Engineer: The target is the bacterial small ribosomal subunit protein bS6: MRYYETIFIVHPNLNEEECKEVVRKFGGLLERYKGALVKVEEWGNQRLAYQVKKSDRGHFVLMGFCADPGLVPEFERDLKLDDRVLKFQTVKVSDHADPNEMIQKQNEGKKQEVSEAPAALPSEVPAEQPAEEVKADVRQE

The starting binder is: NPGGPAAEAARAYAARMMRFLIILMDPDAEEGKVYTPDELARWFMKNAHATIRFLEEDLREDPGNPVMQEALAFARRYYRENQ

Co-folded model of the target and the binder:
């Protein structure tokens, strides 16, 4: 796996909860795409030297992750499609990374809430086939 | 040793800071391009004066901004050491 860092800029009009939801979405997507999220850093609201989508400010988020190279285009496609994201850029920091070592080092100094954000993103599957399965249970025959 | 672990750690930190500076300064930074640390360094050295000027101006308006303080200190030191 390789180690990448992506900076993306979230629209400054989002409140704290809305920004956390953006961060959770993209952290979850990295895991969904078989990446390993190593770190998330929020660098706060900063002024840009230019305007993007009529804003000269944004909330800066850094995500460090291990992935195979094929992940990055998929991740960036989702960043591009999300209207809450003004801009993004990725750098390949290392051609060779051990996800377990990098995560372990990060956990020593990182707040739990980001890495343990309720990645209760499992598809909840209350989704029994209602008619068929219910009939099966009831009839027992 | 330019290939040693300490040099790699310093390059990783510099890449992180320069990536921040590129996205902050350059409206034409290409989406979908994955940069290497060497590409970031070439951009930074070419754009160091404009970058330092912007950071100085931003800090004049918001002097207590720790992110921009660190960025300015990095930009000044890196440019000085790599000319």
């Amino acid at each position: 796996m390789r180690y990448y860092e992506t900076i993306f800029i979230v629209h400054p009009n989002l409140n704290e909860e809305e920004c956390k939801e953006v961060v959770r979405k993209f952290g979850g997507l990295l895991e969904r795409y078989k990446g390993a999220l190593v770190k998330v850093e929020e660098w706060g609201n900063q002024r840009l030297a230019y305007q993007v989508k009529k804003s000269d400010r944004g909330h800066f988020v850094l995500m460090g992750f291990c992935a195979d190279p094929g992940l990055v285009p998929e991740f960036e496609r989702d960043l591009k499609l999300d209207d809450r994201v003004l801009k993004f850029q990725t750098v390949k920091v290392s051609d060779h990374a051990d996800p377990n070592e990098m995560i372990q080092k990060q956990n020593e100094g990182k707040k739990q809430e980001v890495s343990e954000a309720p990645a209760a993103l499992p598809s909840e599957v209350p989704a029994e086939q209602p008619a068929e399965e219910v009939k099966a249970d009831v009839r027992q025959e | 040793n330019p290939g040693g672990p300490a040099a790699e750690a310093a390059r990783a930190y510099a890449a992180r800071m320069m990536r921040f500076l590129i996205i902050l300064m350059d409206p034409d930074a290409e989406e979908g391009k994955v940069y290497t640390p060497d590409e970031l360094a070439r951009w930074f050295m070419k754009n160091a004066h404009a970058t330092i000027r912007f950071l100085e101006e931003d800090l004049r308006e918001d002097p207590g901004n720790p992110v921009m303080q660190e960025a300015l200190a990095f930009a000044r030191r890196y440019y000085r050491e790599n000319q």

Where do they meet?

Analyst: Mainly on the target's strands. The binder's first helix covers target Ile7, Trp43 and Phe60, a binder loop makes backbone hydrogen bonds with target Thr90 and Lys92, and the other helices reach the target's Trp43 to Ala49 stretch. All structures and binding effects here are computed, not measured.

Engineer: What does V34T do in the binder's loop?

Analyst: Predicted binding is about the same. Threonine resembles valine in shape and keeps its contacts with target Tyr4, Thr90, Val91 and Lys92. The starting design remains the running best.

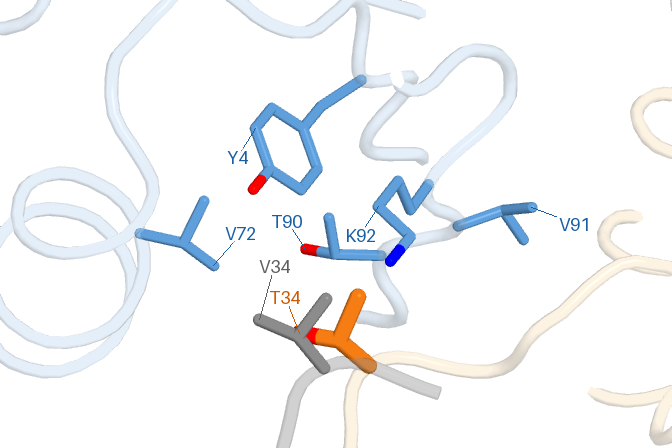
V34T near target Tyr4, Thr90, Val91 and Lys92, with the old side chain gray, the new one orange and target residues blue. In every panel, a dashed line is a polar contact in that particular model; a bond that most other predictions lack is treated as absent in the text.

Engineer: And Y35L in that loop, with F54M in the second helix?

Analyst: That mutant scores below the start and is dropped. Binder Leu35 keeps the backbone bonds to target Thr90 and Lys92. Binder Met54 still meets target Leu48 and Ala49, but loses the phenylalanine's contact with Arg47. Losing that ring may matter, though neither substitution is isolated.

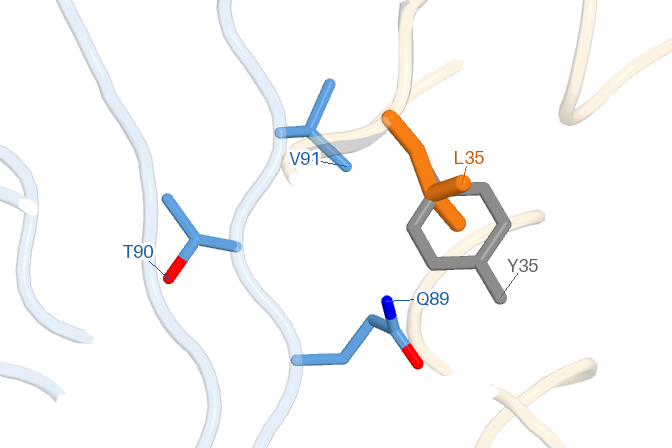
Y35L beside target Gln89, Thr90 and Val91, with the old binder overlaid on the new pose.

Engineer: What about A12E in the first helix, with F54Y?

Analyst: The pair is predicted to stabilize the complex and becomes the running best. Binder Glu12 rests against target Val93, which alanine only grazed. Binder Tyr54 stays against target Leu48 and Ala49 and adds hydrogen bonds to the backbone of Arg47 and Leu48. A hydroxyl plausibly suits that backbone, but the credit belongs to the pair. Binder Glu61 also gains a salt bridge with target Arg47, as it does in the preceding, lower-ranked mutant.

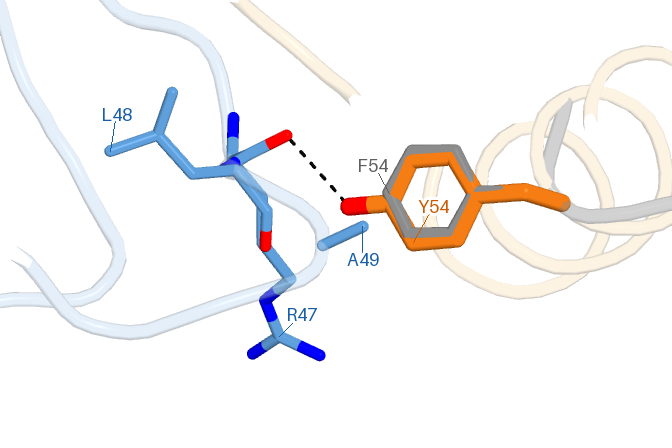
F54Y beside target Arg47, Leu48 and Ala49, with the old binder overlaid on the new pose.

Engineer: How does M25I fare with A73F, in the first and third helices?

Analyst: It scores level with the running best, which stays. Binder Ile25 only brushes target Ala49, where methionine sat more closely, and binder Phe73 just reaches target Glu132. Both positions look peripheral.

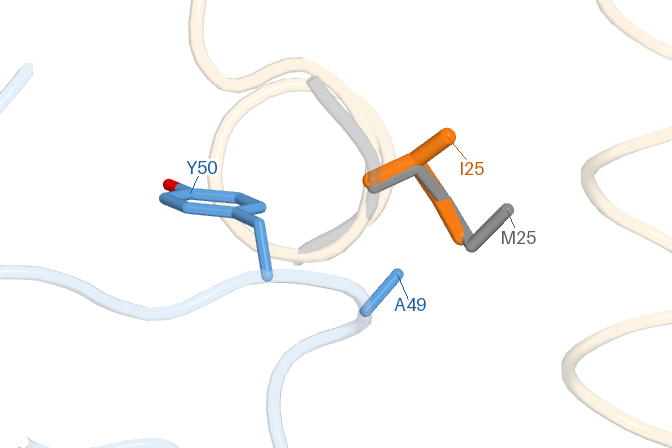
M25I near target Ala49 and Tyr50.

Engineer: And N1Q, at the binder's amino terminus?

Analyst: The predicted effect is neutral, so it isn't kept. Neither amide side chain has a lasting contact with the target.

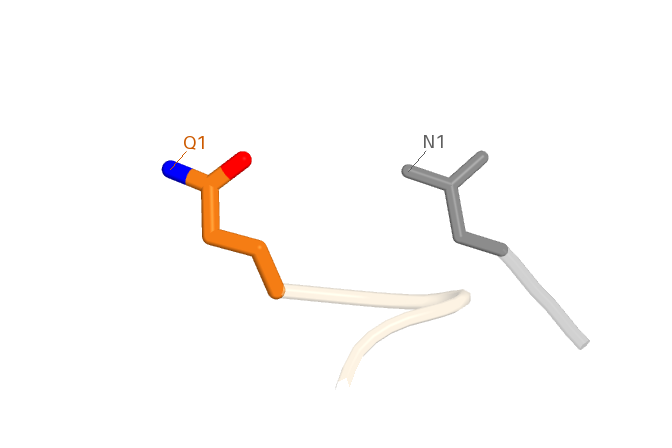
N1Q, with the old binder overlaid on the new pose and no target residue close enough to draw.

Engineer: What happens with F20R and I22M, both in the first helix?

Analyst: They are expected to reduce affinity sharply and are discarded. Binder Phe20 lies among target Ile7, Trp43, Gln46 and Phe60. Arginine gains a salt bridge with target Glu41 but gives up Gln46 and Phe60, while binder position 22 skims target Gln89 either way. A charge in that largely hydrophobic patch is the likelier cause, though the substitutions come together.

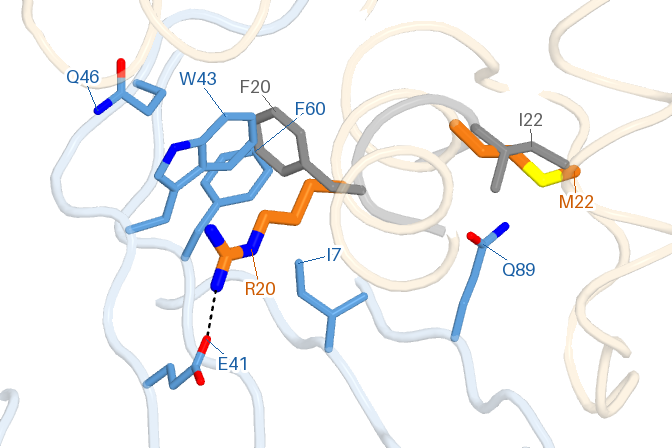
F20R and I22M with target Ile7, Glu41, Trp43, Gln46, Phe60 and Gln89.

Engineer: How about I23F in the same helix, with K33H in the loop?

Analyst: This mutant is far less likely to bind, by the model, and is set aside. Binder Ile23 fits against target Ile7, Ile9, Lys87 and Phe88. Phenylalanine reaches Phe8, Phe60 and Gln89 too, yet binder Arg19 loses packing against target Glu5, and binder Val67 against target Trp43. Binder position 33 hardly meets target Thr90 before or after. The larger ring may wedge the helices out of place, but that is an inference from a paired change.

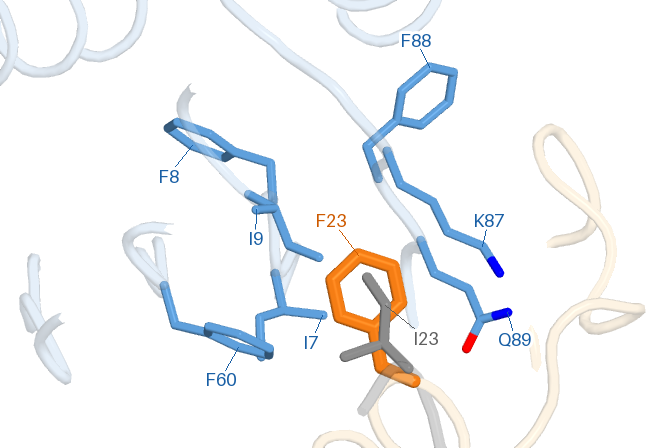
I23F among target Ile7, Phe8, Ile9, Phe60, Lys87, Phe88 and Gln89.

Engineer: What does G32V do in the loop?

Analyst: Expected affinity hardly moves, and the running best stands. Binder Val32 leans on target Phe88, which glycine scarcely reached, and binder Glu31 gains a hydrogen bond to that residue's backbone. These contacts don't explain the flat result.

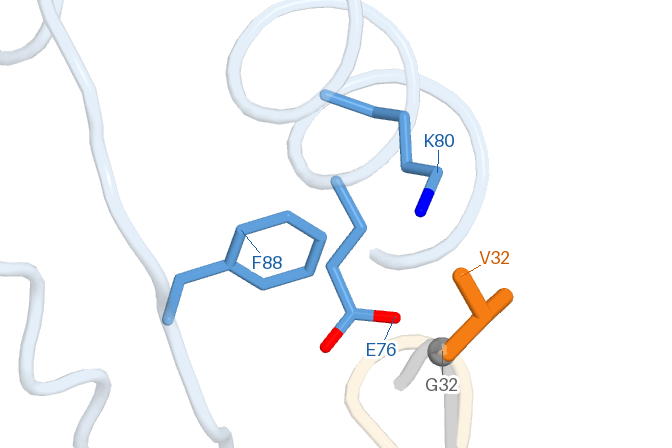
G32V near target Glu76, Lys80 and Phe88.

Engineer: And F20L by itself?

Analyst: It is predicted to destabilize the complex severely, so binder Phe20 stays. Leucine retains target Trp43 and Phe60 but loses Ile7 and Gln46. Being hydrophobic is apparently not enough. Neither leucine nor arginine spans this patch as the broad aromatic ring does.

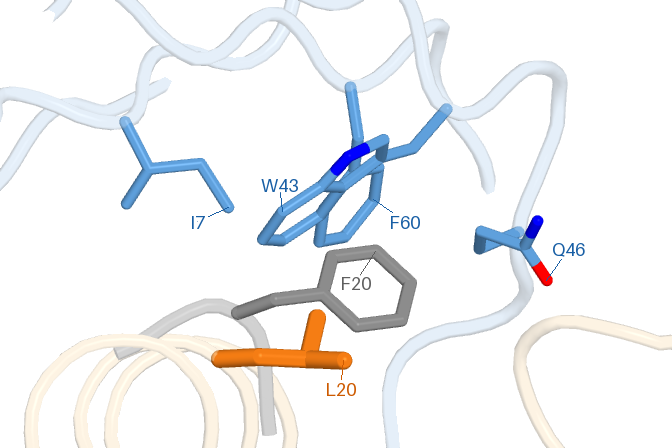
F20L with target Ile7, Trp43, Gln46 and Phe60.

Engineer: What about V67A, in the third helix?

Analyst: The predicted effect is strongly negative, and valine is retained. Binder Val67 sits against target Trp43 and Gln46, while alanine falls almost out of reach of both. The missing methyl groups probably leave a gap beside the patch that binder Phe20 covers.

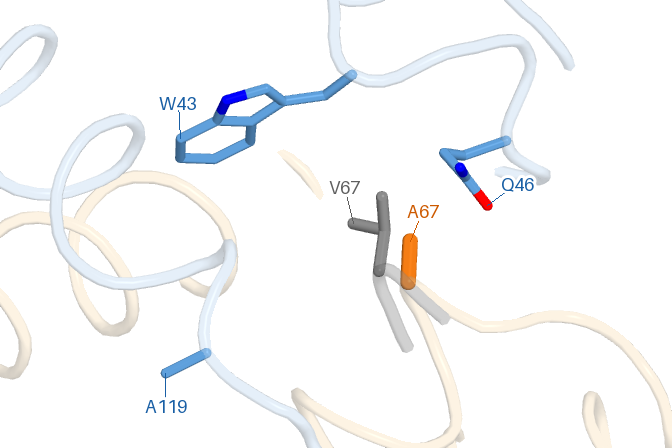
V67A near target Trp43, Gln46 and Ala119.

Engineer: How do R16F and I23M do together in the first helix?

Analyst: They score far below the running best and are dropped. Binder Phe16 keeps arginine's contacts with target Trp43 and Leu62 but cannot form its salt bridge with Glu5. Binder Met23 keeps isoleucine's contacts and adds target Gln89, while binder Phe20 loses target Ile7. This mutant alone can't separate the two substitutions.

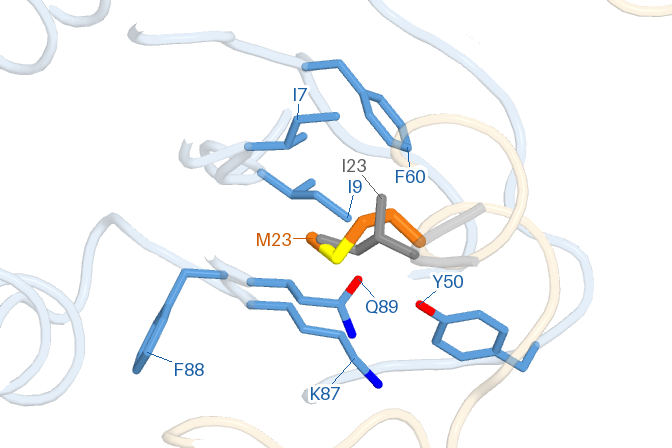
I23M among target Ile7, Ile9, Tyr50, Phe60, Lys87, Phe88 and Gln89.

Engineer: And R16F paired with A73V?

Analyst: Again the model expects a large reduction in affinity, so neither is kept. Binder position 73 has no stable target contact as alanine or valine, which points toward the shared R16F. Losing the salt bridge with target Glu5 seems to outweigh removing a positive charge near target Lys39.

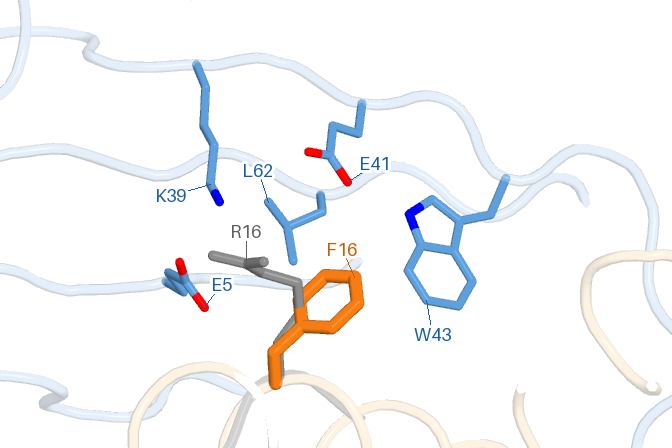
R16F with target Glu5, Lys39, Glu41, Trp43 and Leu62.

Engineer: What does R80Q do, late in the third helix?

Analyst: Predicted binding is essentially unchanged, and so is the running best. Neither side chain holds on to the target, so this charge appears dispensable.

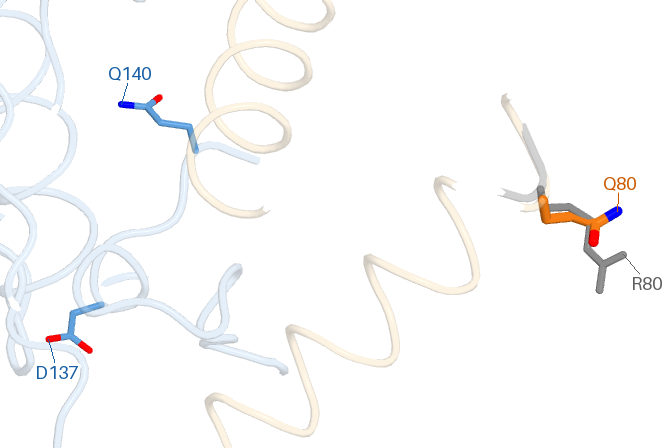
R80Q with target Asp137 and Gln140.

Engineer: And R19L, in the first helix?

Analyst: It is expected to enhance affinity and becomes the running best, joining A12E and F54Y. Binder Leu19 gives up arginine's salt bridge with target Glu5, keeps Ile7, Gln89 and Val91, and adds Thr6 and Thr90. The pose shifts, with binder Ile23 and the backbone of binder Ala29 now engaging target Gln89. A compact hydrophobic side chain probably seats better on these strands, while binder Arg16 still pairs with target Glu5.

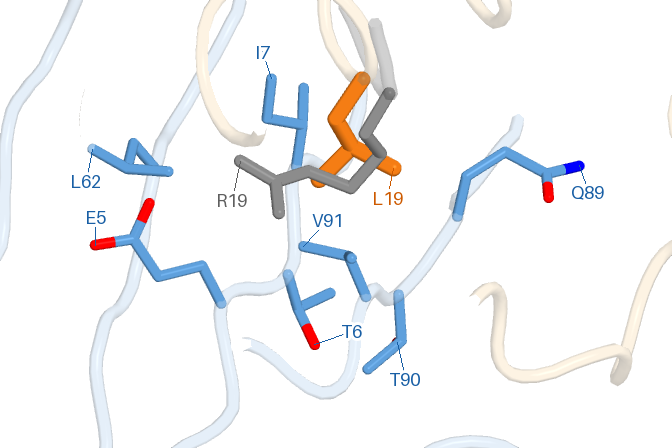
R19L with target Glu5, Thr6, Ile7, Leu62, Gln89, Thr90 and Val91.

Engineer: How does A10K in the first helix fare with Y35V?

Analyst: The mutant scores about even with the new running best and isn't adopted. Binder position 10 stays clear of the target. Binder Val35, like tyrosine, touches target Val91 and bonds through its backbone to Thr90 and Lys92. Those bonds need no ring, which may explain the tolerance.

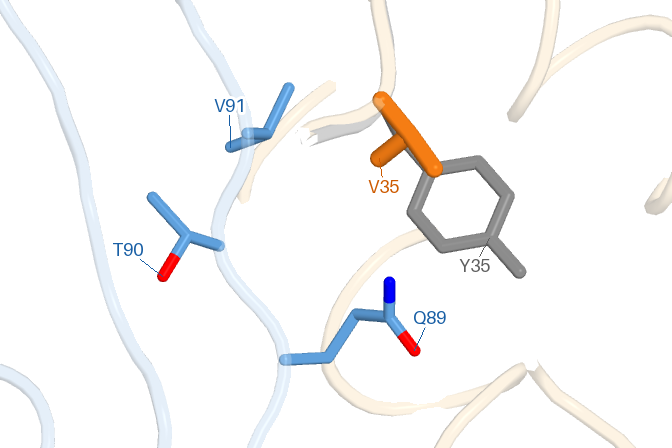
Y35V beside target Gln89, Thr90 and Val91.

Engineer: What about I23L?

Analyst: It is about as likely to bind, by the model, so isoleucine stays. Binder Leu23 loses target Ile9 but keeps Ile7, Lys87, Phe88, Gln89 and the backbone hydrogen bond to Tyr50. A branched side chain of the same size seems to serve equally well.

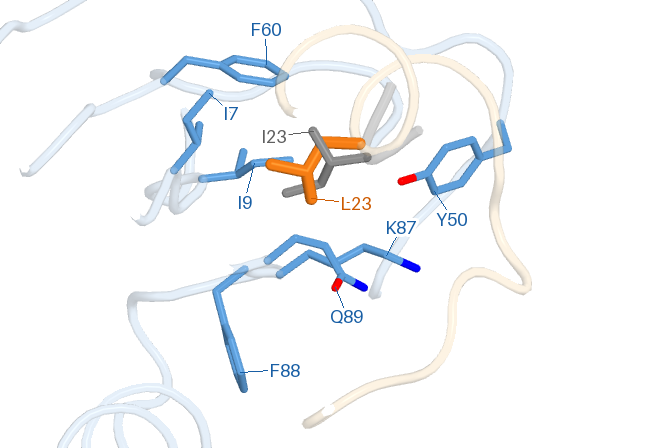
I23L among target Ile7, Ile9, Tyr50, Phe60, Lys87, Phe88 and Gln89.

Engineer: Which design comes out best overall?

Analyst: The one carrying A12E, R19L and F54Y. It scores far above the start, with a confidently predicted interface. Its sequence is: NPGGPAAEAAREYAARMMLFLIILMDPDAEEGKVYTPDELARWFMKNAHATIRYLEEDLREDPGNPVMQEALAFARRYYRENQ

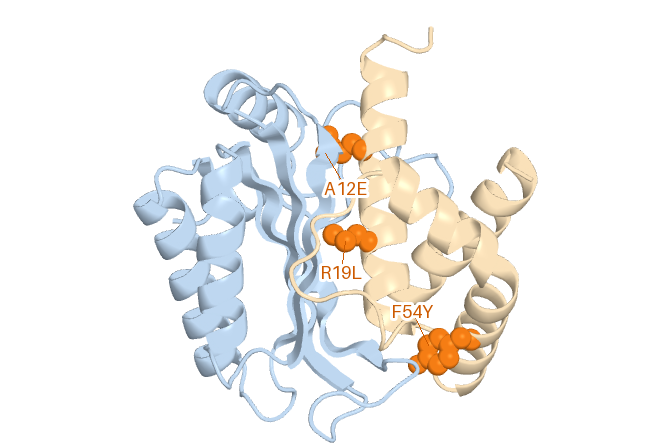
The final complex, with the target pale blue, the binder pale orange and side chains that differ from the start as orange spheres.

Engineer: So what does this target want from a binder?

Analyst: The predictions favor a close hydrophobic fit over the target's strands. On the binder, that means aromatic Phe20 across target Ile7, Trp43 and Phe60, Val67 against target Trp43 and Gln46, Leu19 over target Ile7 and Val91, and isoleucine or leucine at position 23.

Around that core, they favor binder Arg16 paired with target Glu5, and binder Tyr54 bonding to the backbone of target Arg47 and Leu48, though Tyr54 is only seen together with Glu12. The binder's loop holds target Thr90 and Lys92 through its backbone and tolerates several side-chain changes.

The predictions argue against shrinking binder Phe20 or Val67 and, less directly, against a charge at position 20, a ring at 23 or losing Arg16. Substitutions away from the interface offer little, and extra contacts alone don't ensure better predicted binding.